Student: The target is adenylate kinase from Candidatus Gottesmanbacteria: MHLIIYGPEGSGKGTQANVLSKYYHLPIITSGDLVRAMAEADKGSIGQACRQALESGTYVSDDVMFEIWRQKLATREAKKGFILDGFPRNKHQAEFLLDQVKKNGYKIDRVIYITLGDEEAHRRLKKRNRKLFEGSTEFHDSPERITQRLATYRAREKETLAYFKEMKLLTEINGEQAVEEVFHEIVSG

The starting minibinder is: MLSKRLRKLLDEIFEKIQAERRRIFSKYPGVPEEVKQEAYYEVVEYHLEKAREAIESSDDDLSDEEKERQFKELQISLIVALVRAEEREEQ

Predicted structure:
Amino acid sequence: MHLIIYGPEGSGKGTQANVLSKYYHLPIITSGDLVRAMAEADKGSIGQACRQALESGTYVSDDVMFEIWRQKLATREAKKGFILDGFPRNKHQAEFLLDQVKKNGYKIDRVIYITLGDEEAHRRLKKRNRKLFEGSTEFHDSPERITQRLATYRAREKETLAYFKEMKLLTEINGEQAVEEVFHEIVSG
Amino acid sequence: MLSKRLRKLLDEIFEKIQAERRRIFSKYPGVPEEVKQEAYYEVVEYHLEKAREAIESSDDDLSDEEKERQFKELQISLIVALVRAEEREEQ
Repeated sequence: MHLIIYGPEGSGKGTQANVLSKYYHLPIITSGDLVRAMAEADKGSIGQACRQALESGTYVSDDVMFEIWRQKLATREAKKGFILDGFPRNKHQAEFLLDQVKKNGYKIDRVIYITLGDEEAHRRLKKRNRKLFEGSTEFHDSPERITQRLATYRAREKETLAYFKEMKLLTEINGEQAVEEVFHEIVSG
Repeated sequence: MLSKRLRKLLDEIFEKIQAERRRIFSKYPGVPEEVKQEAYYEVVEYHLEKAREAIESSDDDLSDEEKERQFKELQISLIVALVRAEEREEQ
């Protein structure tokens, strides 16, 4: 079983990924975990790029990222099943992913999109900002700043979601429920 | 929506699983993390099987379908509780 969990910042997708992982016995795979693993294991140029990115706190190039994912998606472990969290982040990455799994003889079964309404997303982001920036209110308590971050997340998601919907992979779940209720909808679908 | 009896069973199982999780991750320093994680999953599965047996063997008048619904509700509640406990420890 091969799942993608997707949703805006504040949607609770990370918690749902952890619950799914326990329920289905599926590993969660993230780009960050792969970069760290490659930095440790690979002595070549890919490993060096990963080590440099980690040391400098930057992202690897798109070419390095796609090579890391190509190698991971070709493994026997990946063929057995997984949950992807935080990848793909755009349509190009989504097209790459679907092409790679097909080449390796398996498919993505579902893309689970946990939704939030704008008011609920705004409230959750505002609460998170206050926790991170105790003692400064201007930058993180600004309603305009929160609204812009939401618009940014919506724009990045729009094209990717449309692609998965066209592929008939998208399942939308209302994230404005208790964790148990969200999870029950995921596994009952 | 768990009954008082099922809530008590959930709490007992949760505490047993948490105690075993702490033992697995503290007493085996030379064991790979993947092996510890598999042992933890086996502990969770063991306790879920015991809970299923307890629900199925109860002498109430519930149908097999209602007993299965009770088990599924307990299973989901337990898994969510375990995940929340793990997330708090990672902070």

Tutor: All structures and outcomes here are computed predictions, with no binding measured.

Student: Is tyrosine in place of the binder's Ser77 predicted to strengthen or weaken binding?

Tutor: Ser77, on helix 3, has no steady target contact. The swap is predicted to strengthen binding, so this variant becomes the template, the design that further swaps build on. Tyr77 rests against target Glu180, probably because its ring spans a gap that serine cannot. Binder Ile79 also picks up target Phe183.

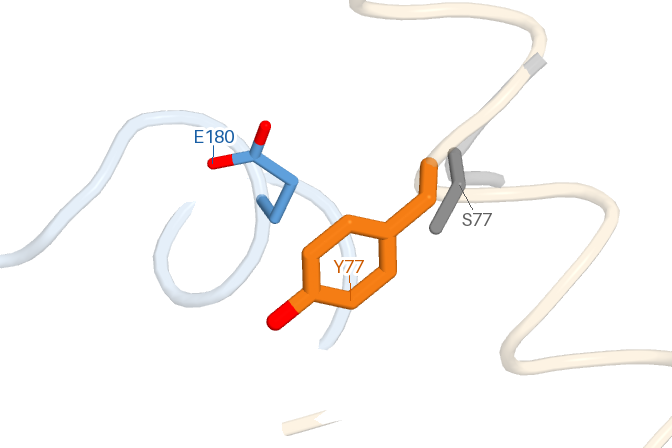
Tyrosine in place of Ser77 near target Glu180, with the old side chain gray, the new one orange and the target blue. These views use one predicted model apiece and draw its polar contacts as dashes; the text follows the consensus of the predictions, so the two can differ.

Student: With arginine in place of Glu49, is the design predicted to bind better?

Tutor: Glu49, on helix 2, has no lasting contact with the target, yet predicted binding is worse, and the template stays. The variant has no reliable placement. Reversing the charge may matter, but the contacts don't explain it.

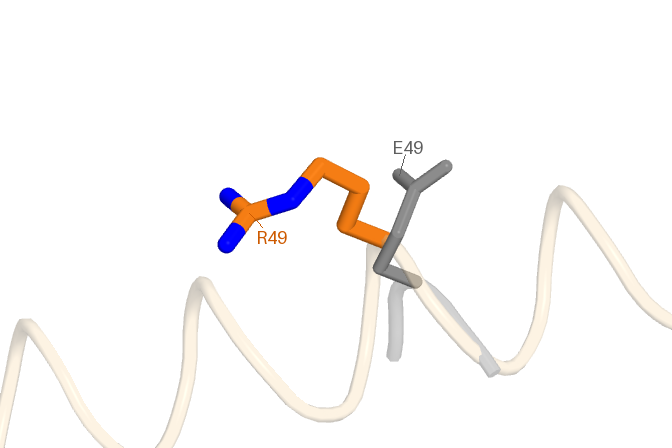
Arginine in place of Glu49, with no target residue close enough to draw.

Student: Is alanine in place of Val80 expected to be beneficial, detrimental or neutral?

Tutor: Val80, on helix 3, sits against target Val179, Glu180 and Phe183. The swap is predicted to be highly detrimental, leaving no convincing bound arrangement. Alanine is probably too small to fill this largely nonpolar patch, so valine stays.

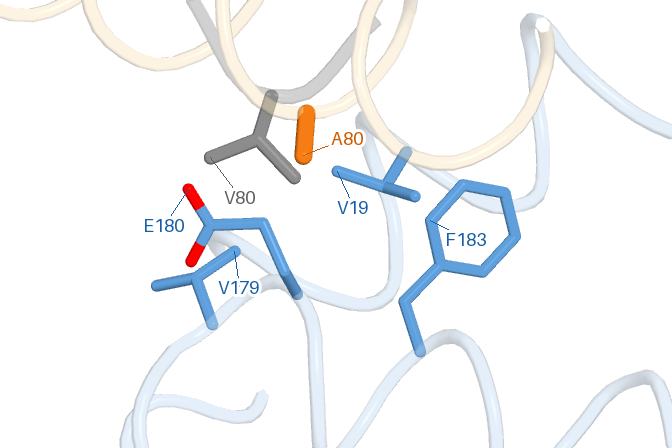
Alanine in place of Val80, with target Val19, Val179, Glu180 and Phe183.

Student: With arginines in place of both Ile76 and Glu87, would modelled binding improve or suffer?

Tutor: Both are on helix 3. Ile76 lies against target Glu180, Phe183 and His184, while Glu87 hydrogen-bonds to target Thr15 and Asn18. Modelled binding is far worse, and neither swap is kept. The binder's position becomes uncertain. Burying a charge beside Phe183 or disrupting the hydrogen bonds could each be responsible.

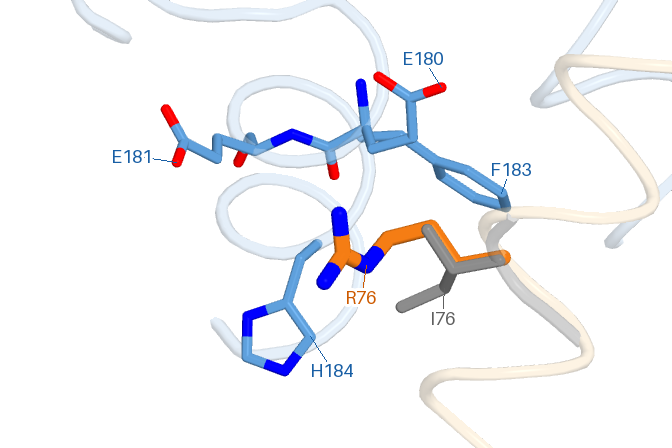
Arginine in place of Ile76, overlaid on the template's pose, with target Glu180, Glu181, Phe183 and His184.

Student: In which direction does glutamine in place of Glu87 push predicted binding?

Tutor: This changes only the partner of target Thr15 and Asn18. Predicted binding goes down, so glutamate stays. Gln87 merely grazes those residues. The side chains are similar in size, which suggests that the charged carboxylate is the better hydrogen-bond acceptor here.

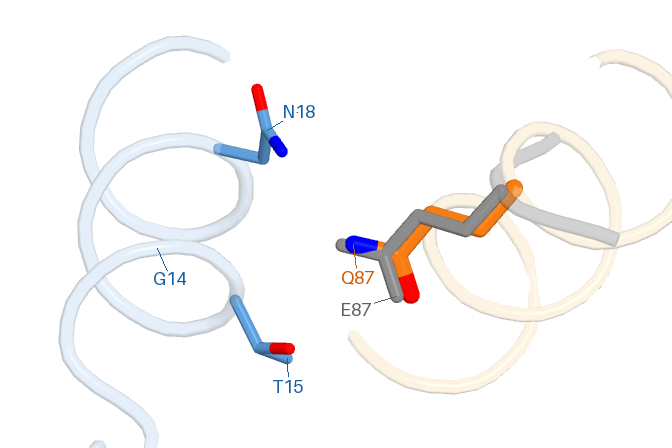
Glutamine in place of Glu87, with target Gly14, Thr15 and Asn18.

Student: With phenylalanines in place of Tyr41 and Lys72, does the binder gain or lose computed affinity?

Tutor: Tyr41, on helix 2, only brushes target Lys22, and Lys72, on helix 3, hardly reaches target Tyr23. The variant gains predicted affinity and becomes the template. Phe41 meets target His25, Phe72 nestles against target Tyr23, His184 and Val187, and binder Glu38 adds a hydrogen bond to His25. Covering more aromatic and nonpolar surface probably helps, though neither swap can be credited alone.

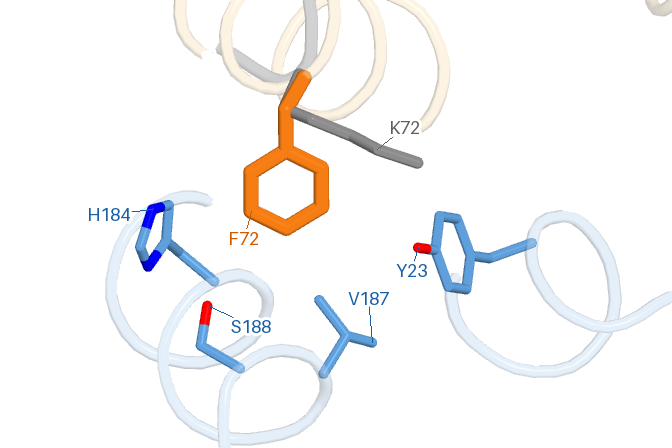
Phenylalanine in place of Lys72, with target Tyr23, His184, Val187 and Ser188.

Student: Are leucine in place of Phe72, phenylalanine in place of Ile79 and tryptophan in place of Val83 predicted to strengthen or weaken binding?

Tutor: Phe72 has the contacts just described. Along the same helix, Ile79 touches target Val19, Lys22, Tyr23 and Phe183, and Val83 touches target Asn18, Val19 and Lys22. The swaps are predicted to weaken binding greatly and are dropped. No dependable complex emerges. The larger rings may crowd a close-fitting helix, and losing the ring at 72 may also cost something.

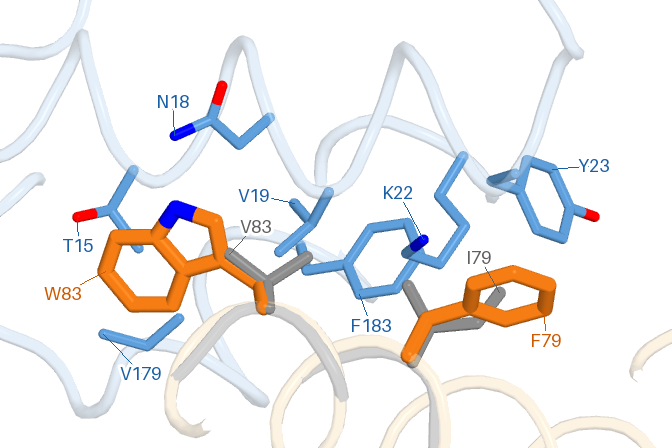
Phenylalanine in place of Ile79 and tryptophan in place of Val83, overlaid on the template's pose, with target residues including Asn18, Val19, Lys22 and Tyr23.

Student: Is the design predicted to bind better with valine in place of Ile17, alanine in place of Val83 and lysine in place of Arg84?

Tutor: Ile17, on helix 1, has no steady target contact. Val83 covers the patch around target Val19, and neighbouring Arg84 forms a salt bridge with target Glu180. Predicted binding is far worse, so the template stands. The variant finds no clear docking position. Alanine may leave a hollow, and lysine may bridge less well, but the effects cannot be separated.

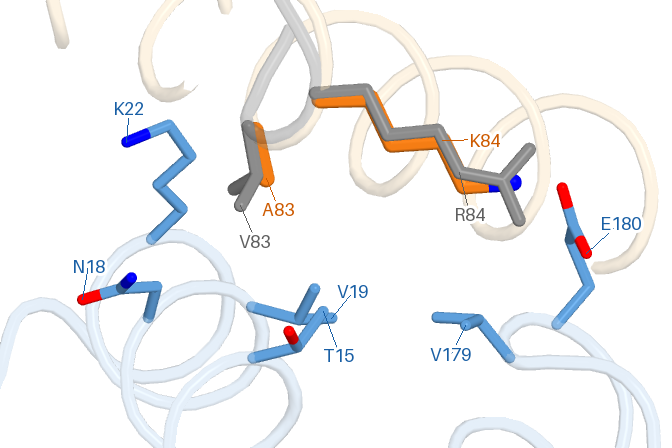
Alanine in place of Val83 and lysine in place of Arg84, with target residues including Asn18, Val19, Lys22 and Glu180.

Student: How would you label arginine in place of Gln37, serine in place of Glu73 and leucine in place of Ile79?

Tutor: Gln37, on helix 2, and Glu73, on helix 3, lack steady target contacts, while Ile79 touches target Val19, Lys22, Tyr23 and Phe183. The combination is predicted to be beneficial and becomes the template. Arg37 and Ser73 still don't engage the target, and Leu79 keeps only Lys22 and Tyr23. Binder Val80 trades target Phe183 for Val19, binder Leu82 loses target Lys22, and binder Glu87 loses its hydrogen bond to target Asn18. These contacts don't explain the gain.

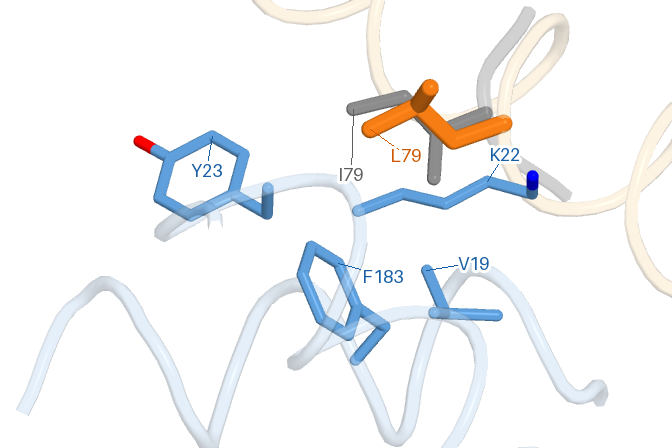
Leucine in place of Ile79, with target Val19, Lys22, Tyr23 and Phe183.

Student: Would lysine in place of Gln75 and alanine in place of Arg88 help or hurt computed binding?

Tutor: On helix 3, Gln75 leans on target Tyr23, and Arg88 has no regular target partner. Computed binding is better, so both swaps enter the template. Lys75 still leans on Tyr23, Ala88 stays free of the target, and binder Glu87 regains its hydrogen bond to target Asn18. Removing the adjacent arginine might free Glu87, but neither swap appears alone.

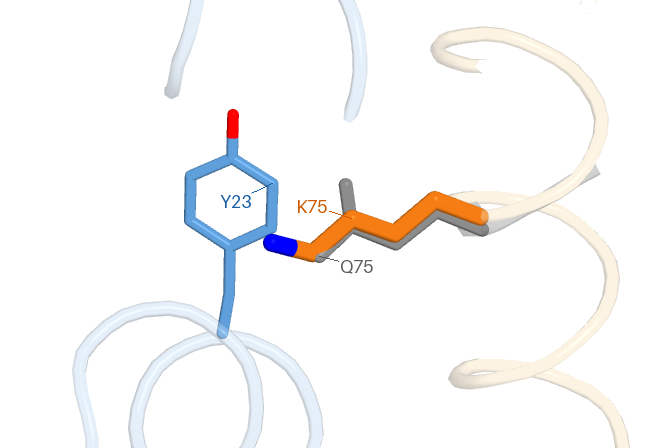
Lysine in place of Gln75, with target Tyr23.

Student: Which way do tyrosine in place of Phe25 and alanine in place of Ser58 push modelled binding?

Tutor: Neither binder Phe25, on helix 1, nor Ser58, in a loop, holds on to the target. Predicted binding stays about level, and the template is unchanged. The replacements make no steady contact either, which is probably why.

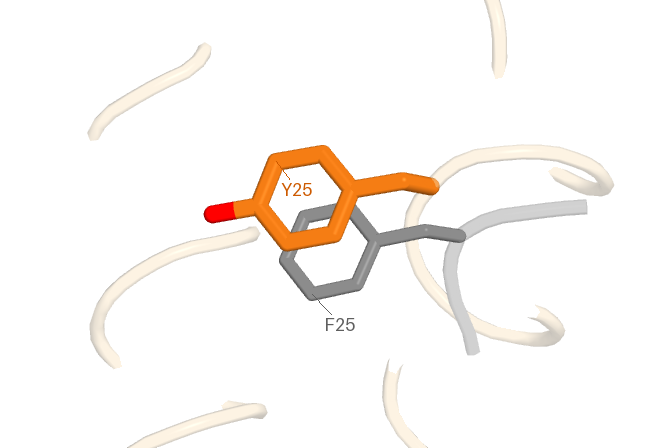
Tyrosine in place of Phe25, with no target residue within drawing range.

Student: With histidine in place of Tyr40, is the binder expected to gain or lose affinity?

Tutor: Tyr40, on helix 2, just skims target Lys22. There is no clear gain or loss in predicted affinity, so tyrosine stays. His40 does hydrogen-bond to Lys22, but that bond may only replace ones made with water.

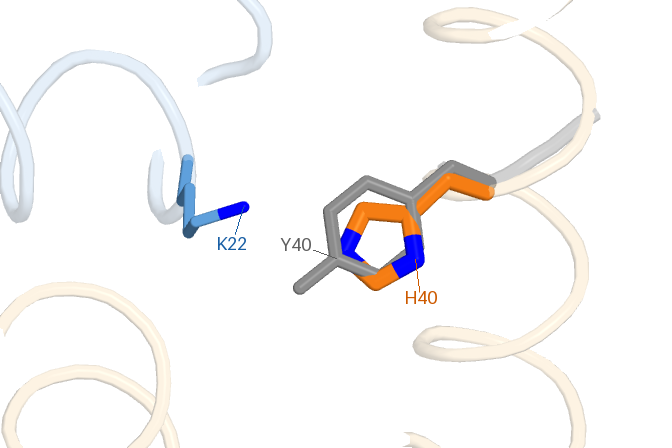
Histidine in place of Tyr40, with target Lys22.

Student: Is serine in place of Met1 predicted to strengthen or weaken binding?

Tutor: Met1, at the binder's tip, has no stable target contact. Predicted binding stays about the same, and the swap is left out. Ser1 has no target partner either, so it probably has little to influence.

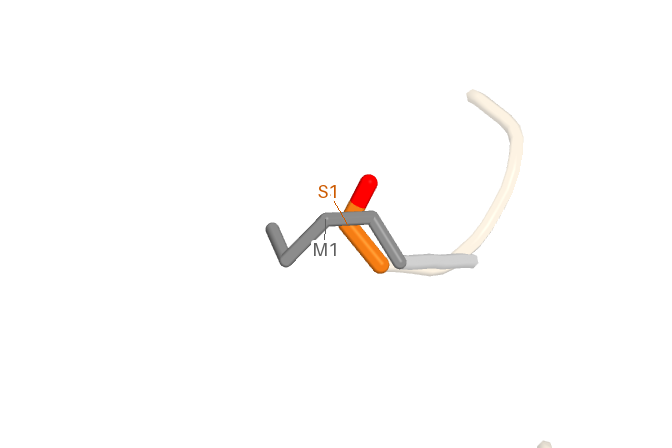
Serine in place of Met1, with no target residue near enough to show.

Student: Do threonine in place of Ile76 and tyrosine in place of Arg84 improve computed binding?

Tutor: Ile76 rests on target Glu180, Phe183 and His184, while Arg84 touches target Val179 and pairs with Glu180. Predicted binding falls sharply, so the template keeps its isoleucine and arginine. Thr76 loses His184, and Tyr84 keeps Val179 without the salt bridge. The hydrogen bonds from binder Glu38 to target His25 and binder Glu87 to target Asn18 also disappear. Reduced nonpolar packing and the lost charge pair could both contribute.

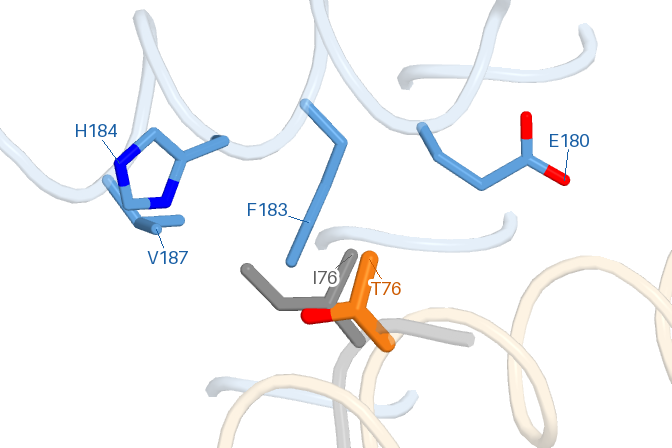
Threonine in place of Ile76, with target Glu180, Phe183, His184 and Val187.

Student: Is glutamate in place of Ser26 expected to be beneficial, detrimental or neutral?

Tutor: Ser26, on helix 1, makes no consistent target contact. The swap is predicted to be neutral and isn't kept. Glu26 makes none either, so its charge likely matters little.

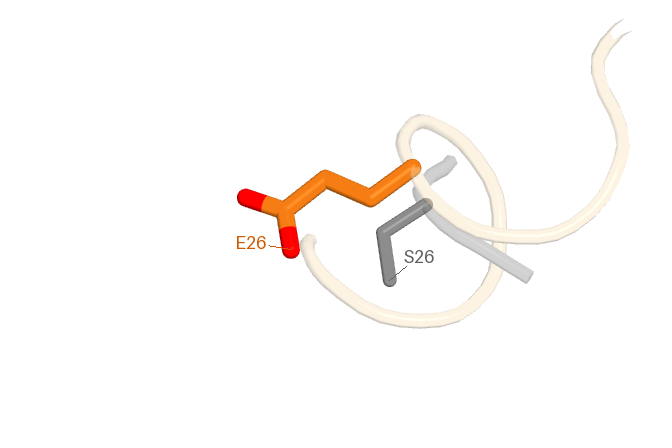
Glutamate in place of Ser26, with no target residue close enough to appear.

Student: Which design is best overall?

Tutor: The current template, whose predicted binding is far better than the start's, with a confidently modelled interface. It carries Arg37, Phe41, Phe72, Ser73, Lys75, Tyr77, Leu79 and Ala88: MLSKRLRKLLDEIFEKIQAERRRIFSKYPGVPEEVKREAYFEVVEYHLEKAREAIESSDDDLSDEEKERQFFSLKIYLLVALVRAEEAEEQ

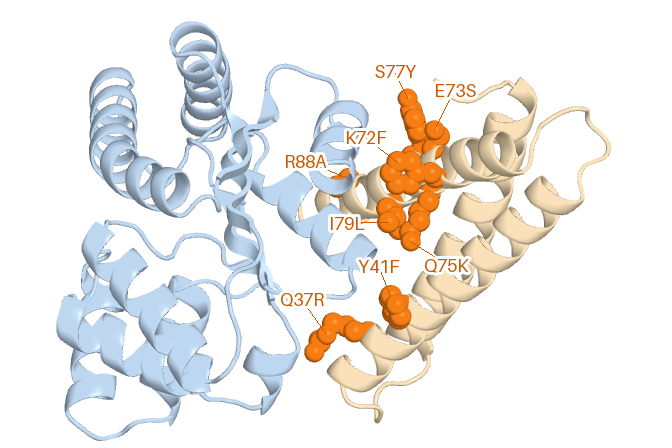
The final complex, with the target pale blue, the binder pale orange and side chains that differ from the start as orange spheres.

Student: What does this target want from a binder?

Tutor: The predictions favor a helix laying medium-sized nonpolar side chains, Ile76, Leu79, Val80 and Val83, across the target helices bearing Val19 and Phe183. Around that strip they favor aromatics: Tyr77 against target Glu180 and, introduced together, Phe72 by target Tyr23 and Phe41 by target His25. Polar partners complete the modelled interface: Glu87 for target Thr15 and Asn18, Arg84 for target Glu180, Glu86 for target Lys22 and Glu38 for target His25.

The predictions argue against shrinking binder Val80, neutralizing Glu87 or putting arginine at 49. Less directly, combined swaps warn against charged or polar residues at 76, large rings at 79 and 83, alanine at 83 and replacing Arg84.